Mutating a minibinder against an Actinomadura hemerythrin domain protein

The target is a hemerythrin domain-containing protein from Actinomadura, possibly just one domain of it: MEAPDRLLAMNAAHAAFRRDLDRLATAAGRADLADPRRRAALLAGWRTFKTQMRKHHQGEDDHIWPRLRERLSGSENALSVLAEMDAEHARLDTLLKAVDDTLETPGQNGVTGGSAPAGRAEVEGAVRELHEALSAHLGHEERDALPLIGMALSDAEWDDVMDAIRASADLAFVAEYLPWLADGATGEELERIETIVPPPFRAVYRQEWRPDYARTDRW

The starting binder is a 66-residue minibinder: MSELEKKVDKLNEKYIKKSRQKLKIEEKAEDKGRELSAEDRRKIAKLEKEIAELERQMNEIYKIYQ

Predicted complex (target, then binder):
Amino acid sequence: MEAPDRLLAMNAAHAAFRRDLDRLATAAGRADLADPRRRAALLAGWRTFKTQMRKHHQGEDDHIWPRLRERLSGSENALSVLAEMDAEHARLDTLLKAVDDTLETPGQNGVTGGSAPAGRAEVEGAVRELHEALSAHLGHEERDALPLIGMALSDAEWDDVMDAIRASADLAFVAEYLPWLADGATGEELERIETIVPPPFRAVYRQEWRPDYARTDRW
Amino acid sequence: MSELEKKVDKLNEKYIKKSRQKLKIEEKAEDKGRELSAEDRRKIAKLEKEIAELERQMNEIYKIYQ
Repeated sequence: MEAPDRLLAMNAAHAAFRRDLDRLATAAGRADLADPRRRAALLAGWRTFKTQMRKHHQGEDDHIWPRLRERLSGSENALSVLAEMDAEHARLDTLLKAVDDTLETPGQNGVTGGSAPAGRAEVEGAVRELHEALSAHLGHEERDALPLIGMALSDAEWDDVMDAIRASADLAFVAEYLPWLADGATGEELERIETIVPPPFRAVYRQEWRPDYARTDRW
Repeated sequence: MSELEKKVDKLNEKYIKKSRQKLKIEEKAEDKGRELSAEDRRKIAKLEKEIAELERQMNEIYKIYQ
């Protein structure tokens, strides 16, 4: 390995968000969302994605961005980037709510019901807007915000931030998080993702969390 | 670290056993195309309490590593 993998969890989460956005777009475009099994699968995937994205942004907002603001308080450019991250997270929360409204109550503005062509167009439109905004946000964050971590924090300080983020999540969250990251990942990536949890829990992940996650159809 | 690893291993063995017992009950009802009986619901509720306690104990160990 030619470089330290300080951003393993960050990059794995961003890859998982991009993966799920594509799956969401595909699932939302299916002709028969009225089929209970297809709808249940779409909603299961959506609820996991929503949970993971909100927790991810909460970790950044509560633990990463404040430390960067503190260390980079003399840099107007850094503070401006971090303010943009705040604004983008707020907009994404609004877009998540819009998608959620279309999926949980399709066709609410239409008195005719949720399976009409206009209902599907509303789902697809909300999904498209979220897809575009989140994709742009991930790219912006990767280009302009994530490099600030290496500029401002030593390896030890970054380890402390990551420990605080991990401590903010209980094991029940981790039990879904780790398989969610690994869904669709390759062999090398799978092995690297396991290192996100301490060694005693890697066997728990392989033997219980990952098989349990796979029993629910998502998307 | 060695003692915590042994404790997690023991907790995980029990966790897997209880989880598989619960799954077996659920799969039997699904295979027969019917809802869970009242007896099955009581068995599952007991297993869920036991699983939750095992999860709580593993979570305490997980937080030591943080």

The site spans target residues 163 to 215, so any residue numbered 66 or below is the binder's. Its middle is hydrophobic, formed by Leu171, Val174, Pro198, Pro200, Phe201 and Val204, with polar Arg166, Gln207 and Glu208 around it. The binder's first helix runs past Pro200 toward Arg215, while its second lies against Leu171 and Phe201. All structures and changes in binding here are computed predictions, with nothing measured at the bench.

1. Asparagine 12 to phenylalanine and methionine 58 to phenylalanine make predicted affinity fall sharply. Asn12 lies against Val204 and hydrogen-bonds to Gln207, while Met58 grazes Leu171, Phe201 and Val204. The mutant has no reliable pose, but a lost hydrogen bond and two rigid rings crowding Val204 are plausible causes.

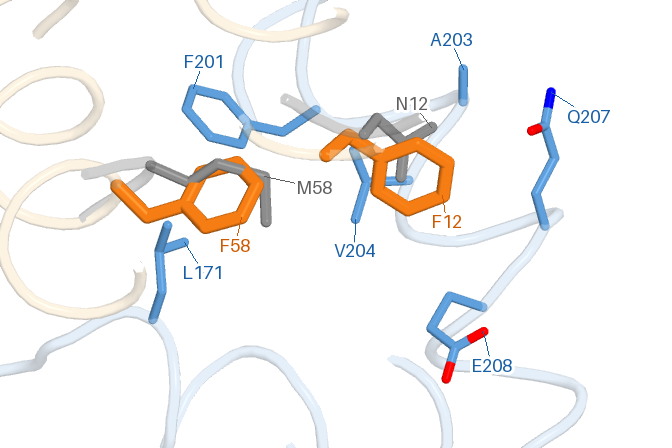
Phenylalanines at binder positions 12 and 58 near Leu171, Phe201, Val204 and Gln207, with old side chains gray, new ones orange and target residues blue. The close-ups each come from a single predicted structure, whose polar contacts are dashed; the discussion ignores those that don't recur across predictions.

2. With valine 8 to threonine, methionine 58 to tyrosine and glutamine 66 to arginine, computed binding goes far down. Val8 sits on Pro200 and Phe201, and Gln66 on Arg166 and Ala167. No trustworthy pose emerges. The mutations may put hydroxyls against greasy surface and a positive charge beside Arg166.

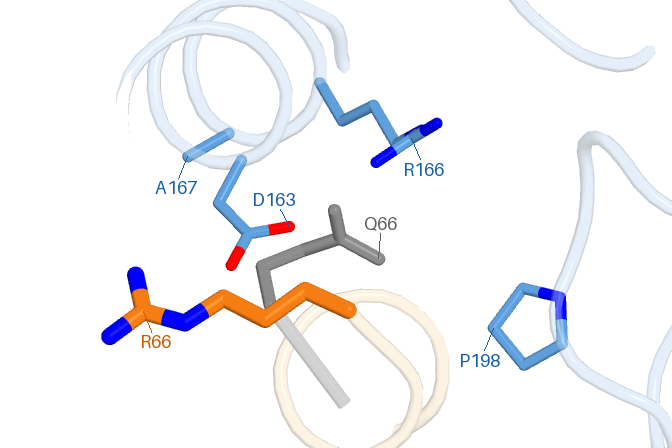
Glutamine 66 to arginine, overlaid on the earlier design's pose near Asp163, Arg166 and Ala167.

3. The mutant with glutamate 5 to aspartate and arginine 20 to lysine is expected to be a stronger binder. Both keep their charge. Asp5 still meets Pro200, and Lys20 gives up a faint contact with Gln207. Elsewhere Tyr65 gains Phe201, while Ile61 slips back from it and Gln66 loses Ala167. These shifts offer no clear explanation, but this becomes the running best.

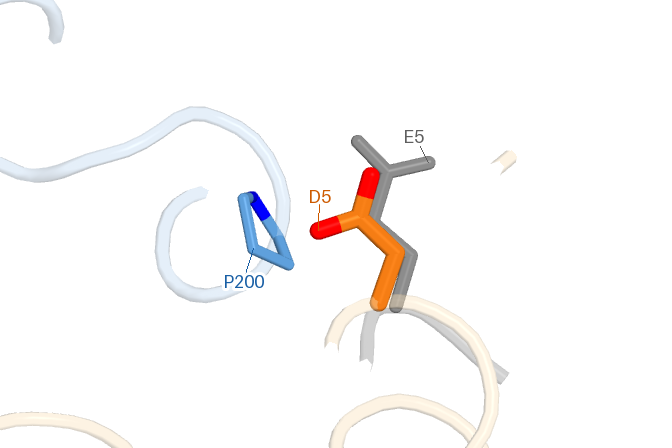
Glutamate 5 to aspartate beside the target's Pro200.

4. Asparagine 12 to phenylalanine, now with tyrosine 62 to arginine, has a strongly negative predicted effect. In the running best, Asn12 hydrogen-bonds to the Pro200 backbone, and Tyr62 nestles among Leu171, Val174, Pro198 and Phe201. The mutant cannot be placed with confidence. Phenylalanine cannot make that side-chain bond, and arginine probably suits the hydrophobic hollow poorly.

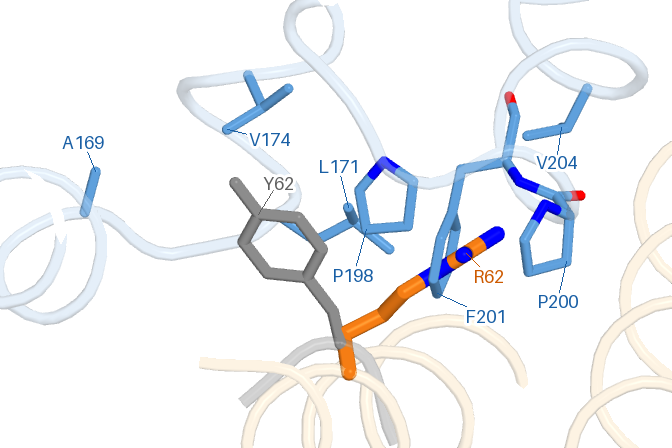
Tyrosine 62 to arginine, overlaid on the earlier pose among Leu171, Val174, Pro198 and Phe201.

5. Valine 8 to leucine, methionine 58 to threonine and tyrosine 62 to histidine give a far weaker predicted binder, with an uncertain pose. All three original residues meet hydrophobic surface, Met58 now resting on Leu171 and Val204. Threonine and histidine are smaller and more polar than what they replace, so they may leave it poorly covered.

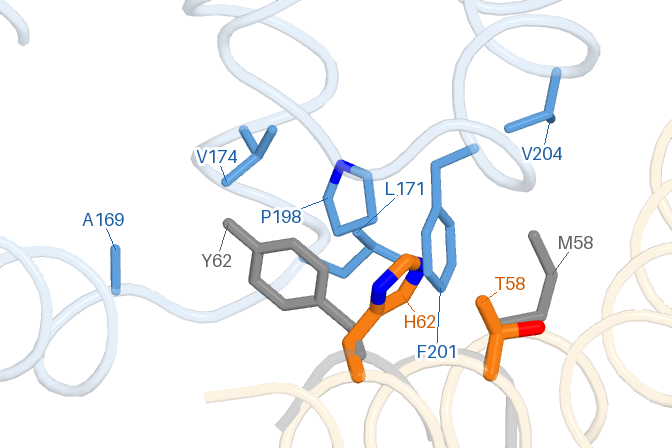
Tyrosine 62 to histidine and methionine 58 to threonine, overlaid on the earlier pose near Leu171, Phe201 and Val204.

6. After aspartate 5 to phenylalanine and isoleucine 61 to tyrosine, predicted affinity drops steeply. Phe5 adds Pro199 to the existing Pro200 contact, Tyr61 only brushes Phe201 as isoleucine did, and Tyr65 loses Phe201. The contacts hardly account for so large a drop.

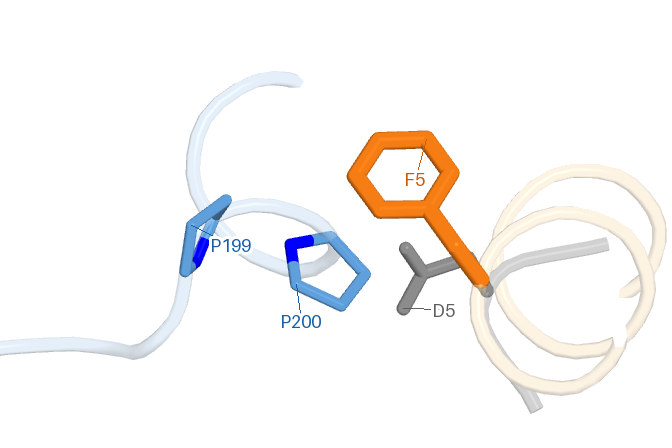
Aspartate 5 to phenylalanine beside Pro199 and Pro200.

7. Tyrosine 15 to phenylalanine with methionine 58 to tryptophan sends computed binding far down and leaves no dependable pose. Tyr15 lies on Val204 and Glu208, where its hydroxyl may suit the polar rim. At 58, large rings and short threonine have all appeared in much weaker predicted binders, hinting that methionine's slim, flexible reach matters, though it never changes alone.

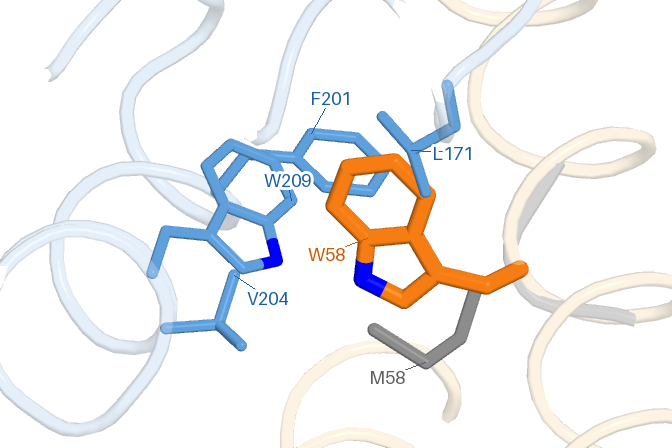
Methionine 58 to tryptophan, overlaid on the earlier pose near Leu171, Phe201, Val204 and Trp209.

8. For aspartate 9 to serine, asparagine 59 to glutamine and tyrosine 65 to tryptophan, the predicted effect is heavily negative. Ser9 loses a marginal contact with Pro200. Gln59 keeps asparagine's contacts with Asp170 and Leu171 and adds a hydrogen bond to the Ala169 backbone. Trp65 trades Phe201 for Pro199 and bonds through its backbone to Arg166. Tyr62 also gains Arg166 and Ile61 regains Phe201, while Asp5 leaves Pro200. The binder seems to shift, but why that costs so much is unclear.

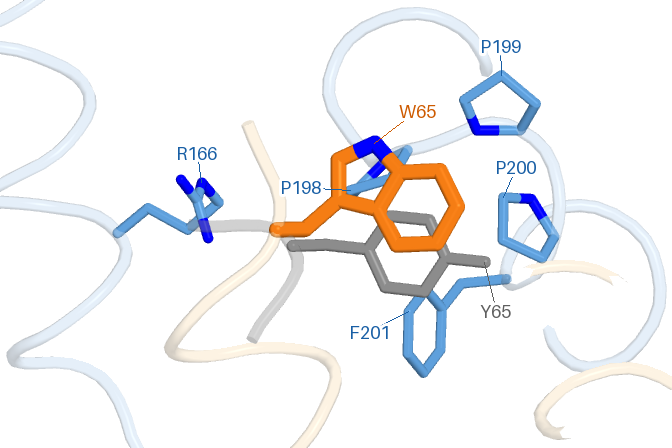
Tyrosine 65 to tryptophan near Arg166, Pro198, Pro199, Pro200 and Phe201.

9. Pairing tyrosine 15 to phenylalanine with tyrosine 62 to histidine is expected to make a much weaker binder. Its position on the target is unresolved. Both sites stay aromatic, so a ring alone appears insufficient at one or both: the hydroxyl near Glu208 or the fuller cover of Phe201 may be missed.

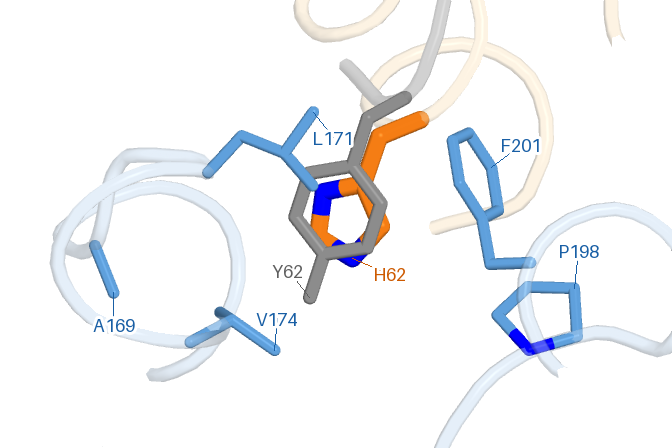
Tyrosine 62 to histidine near Leu171, Val174, Pro198 and Phe201.

10. Aspartate 5 to arginine and tyrosine 62 to tryptophan cut predicted affinity drastically, again without a credible pose. The first reverses the charge beside Pro200. The second offers plenty of hydrophobic surface, but its double ring may not fit the hollow that holds tyrosine.

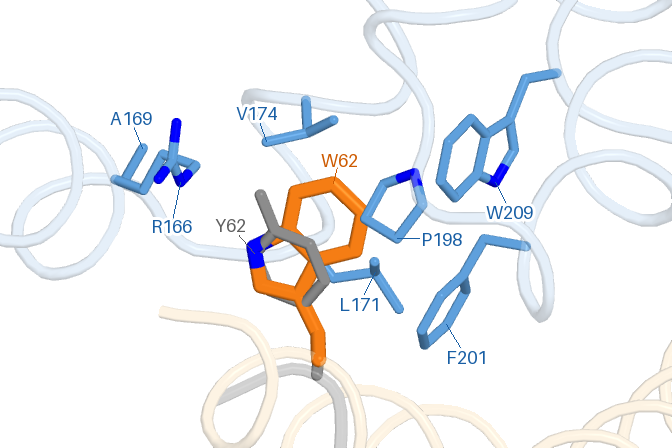
Tyrosine 62 to tryptophan near Leu171, Val174, Pro198 and Phe201.

11. With tyrosine 62 to isoleucine and glutamine 66 to glutamate, computed binding goes down a long way. No pose is convincing. Glutamate could in principle pair with Arg166, which Gln66 touches, but any benefit is hidden. Branched isoleucine probably cannot span the hollow as a flat ring does.

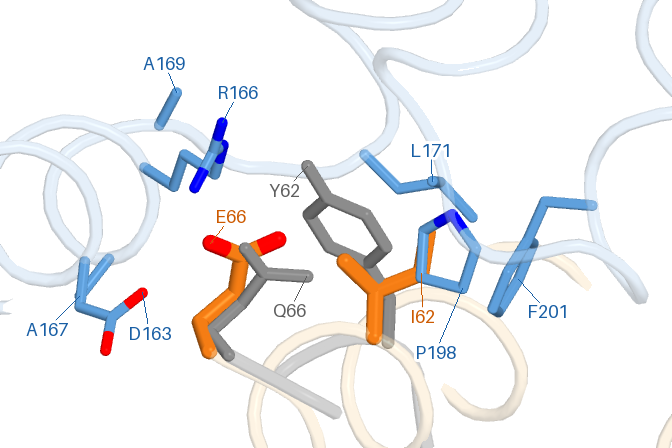
Tyrosine 62 to isoleucine and glutamine 66 to glutamate, overlaid on the earlier pose near Arg166, Leu171 and Phe201.

12. Valine 8 to leucine and aspartate 9 to proline have a large negative predicted effect. Leu8 keeps Pro200 and Phe201, while Pro9 makes no lasting contact. Ile61 regains Phe201, but Asp5 loses Pro200 and Tyr65 loses Phe201. Proline may disturb the first helix by removing a backbone hydrogen bond, and leucine may be too bulky.

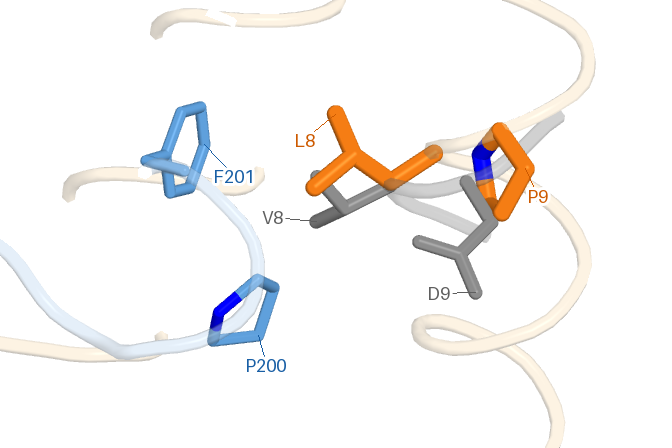
Valine 8 to leucine and aspartate 9 to proline near Pro200 and Phe201.

13. Tyrosine 62 to lysine plus glutamine 66 to lysine makes predicted affinity fall a great deal. Lys62 hydrogen-bonds to the backbone of Arg166 and Ala169 but retains only Phe201 of tyrosine's partners. Lys66 merely skims Asp163 and Arg166. The new polar bonds seem a poor exchange for hydrophobic packing.

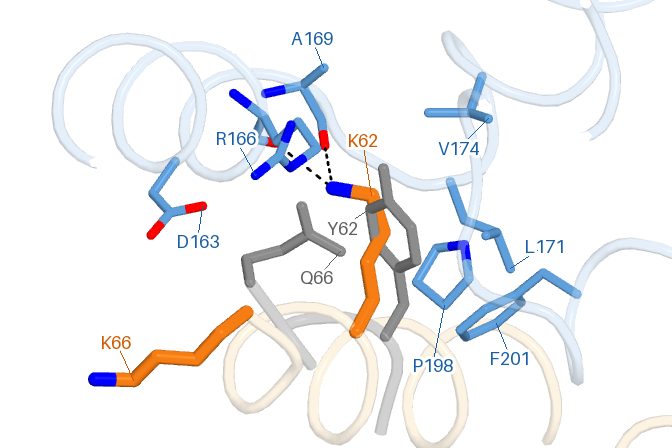
Lysines at binder positions 62 and 66 near Asp163, Arg166, Ala169 and Phe201.

14. Serine 19 to lysine and lysine 63 to methionine raise computed binding. Ser19 hardly reaches Glu208, whereas the longer, positive Lys19 lies along it and forms a salt bridge. Met63 swaps lysine's hydrogen bonds to the Ala167 and Ala169 backbone for packing against Ala167, and removes a positive charge near Arg166. Either could be responsible, and both enter the running best.

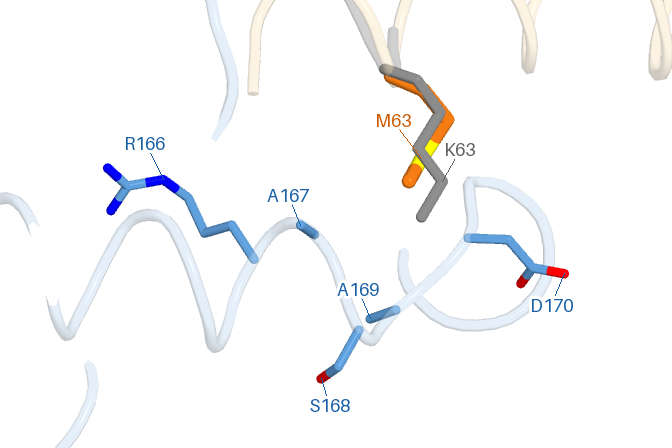
Lysine 63 to methionine beside the target stretch from Arg166 to Asp170.

15. Aspartate 9 to glutamate with glutamate 35 to aspartate leaves predicted affinity essentially unchanged. Neither new residue holds on to the target, and Asp9 had only grazed Pro200. Asn12 moves its hydrogen bond from Pro200 to Gln207, while Ile16 loses Val204 and Met58 loses Leu171. The running best stays as it is.

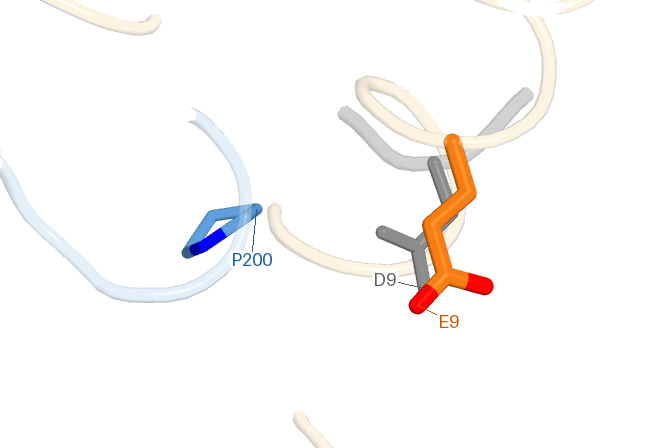
Aspartate 9 to glutamate near Pro200.

16. The mutant carrying valine 8 to alanine, aspartate 9 to glutamate and asparagine 59 to tyrosine is expected to be a stronger binder. Ala8 keeps Pro200 but releases Phe201, and Glu9 stays off the target. Tyr59 spreads over Arg166, Ala169, Asp170 and Leu171, hydrogen-bonding to the backbone of Arg166 instead of Leu171. Tyr15 moves from Glu208 to pack against and hydrogen-bond with Trp209, and Glu55 gains Leu171, while Asp5 leaves Pro200 and Met58 leaves Val204. Since Glu9 was part of a neutral pair, the broader ring at 59 or smaller side chain at 8 is the likelier cause. All three mutations are kept.

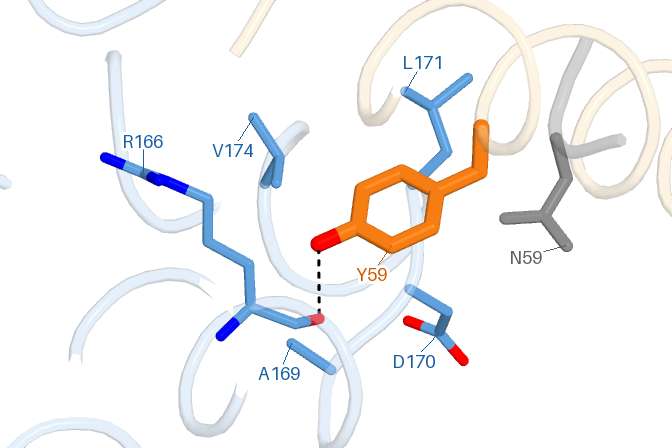
Asparagine 59 to tyrosine near Arg166, Ala169, Asp170 and Leu171.

That mutant is the best overall, with a confidently modelled interface and far stronger predicted binding than the start. It carries the new residues Asp5, Ala8, Glu9, Lys19, Lys20, Tyr59 and Met63: MSELDKKAEKLNEKYIKKKKQKLKIEEKAEDKGRELSAEDRRKIAKLEKEIAELERQMYEIYMIYQ

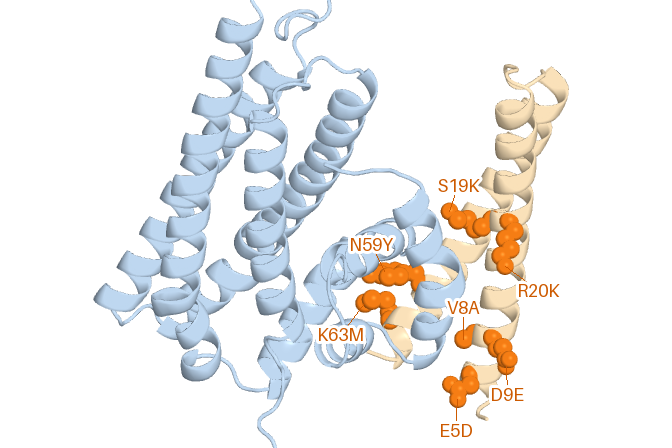
The final complex, with the target pale blue, the binder pale orange and side chains that differ from the start as orange spheres.

The predictions favor a binder that covers this target's hydrophobic middle with closely fitted side chains. On the second helix, that means tyrosine at 62 against Val174, Val197, Pro198 and Phe201, flexible methionine at 58 on Leu171 and Phe201, and Tyr65 over Pro198 and Pro200. Tyr59, Met63 and neutral Gln66 extend the cover toward Arg166. On the first helix, they favor a small nonpolar residue at 8 against Pro200, a compact hydrogen-bond donor like Asn12, tyrosine at 15 for Val204 and Trp209, and a long positive side chain at 19 beside Glu208.

They count against replacing Tyr62, putting rings at 5, 12 or 58, removing the Tyr15 hydroxyl, charging position 66 or placing proline in the first helix. Every mutation was tested in combination, so these preferences are inferences, best supported at 58 and 62, where the most alternatives were tried.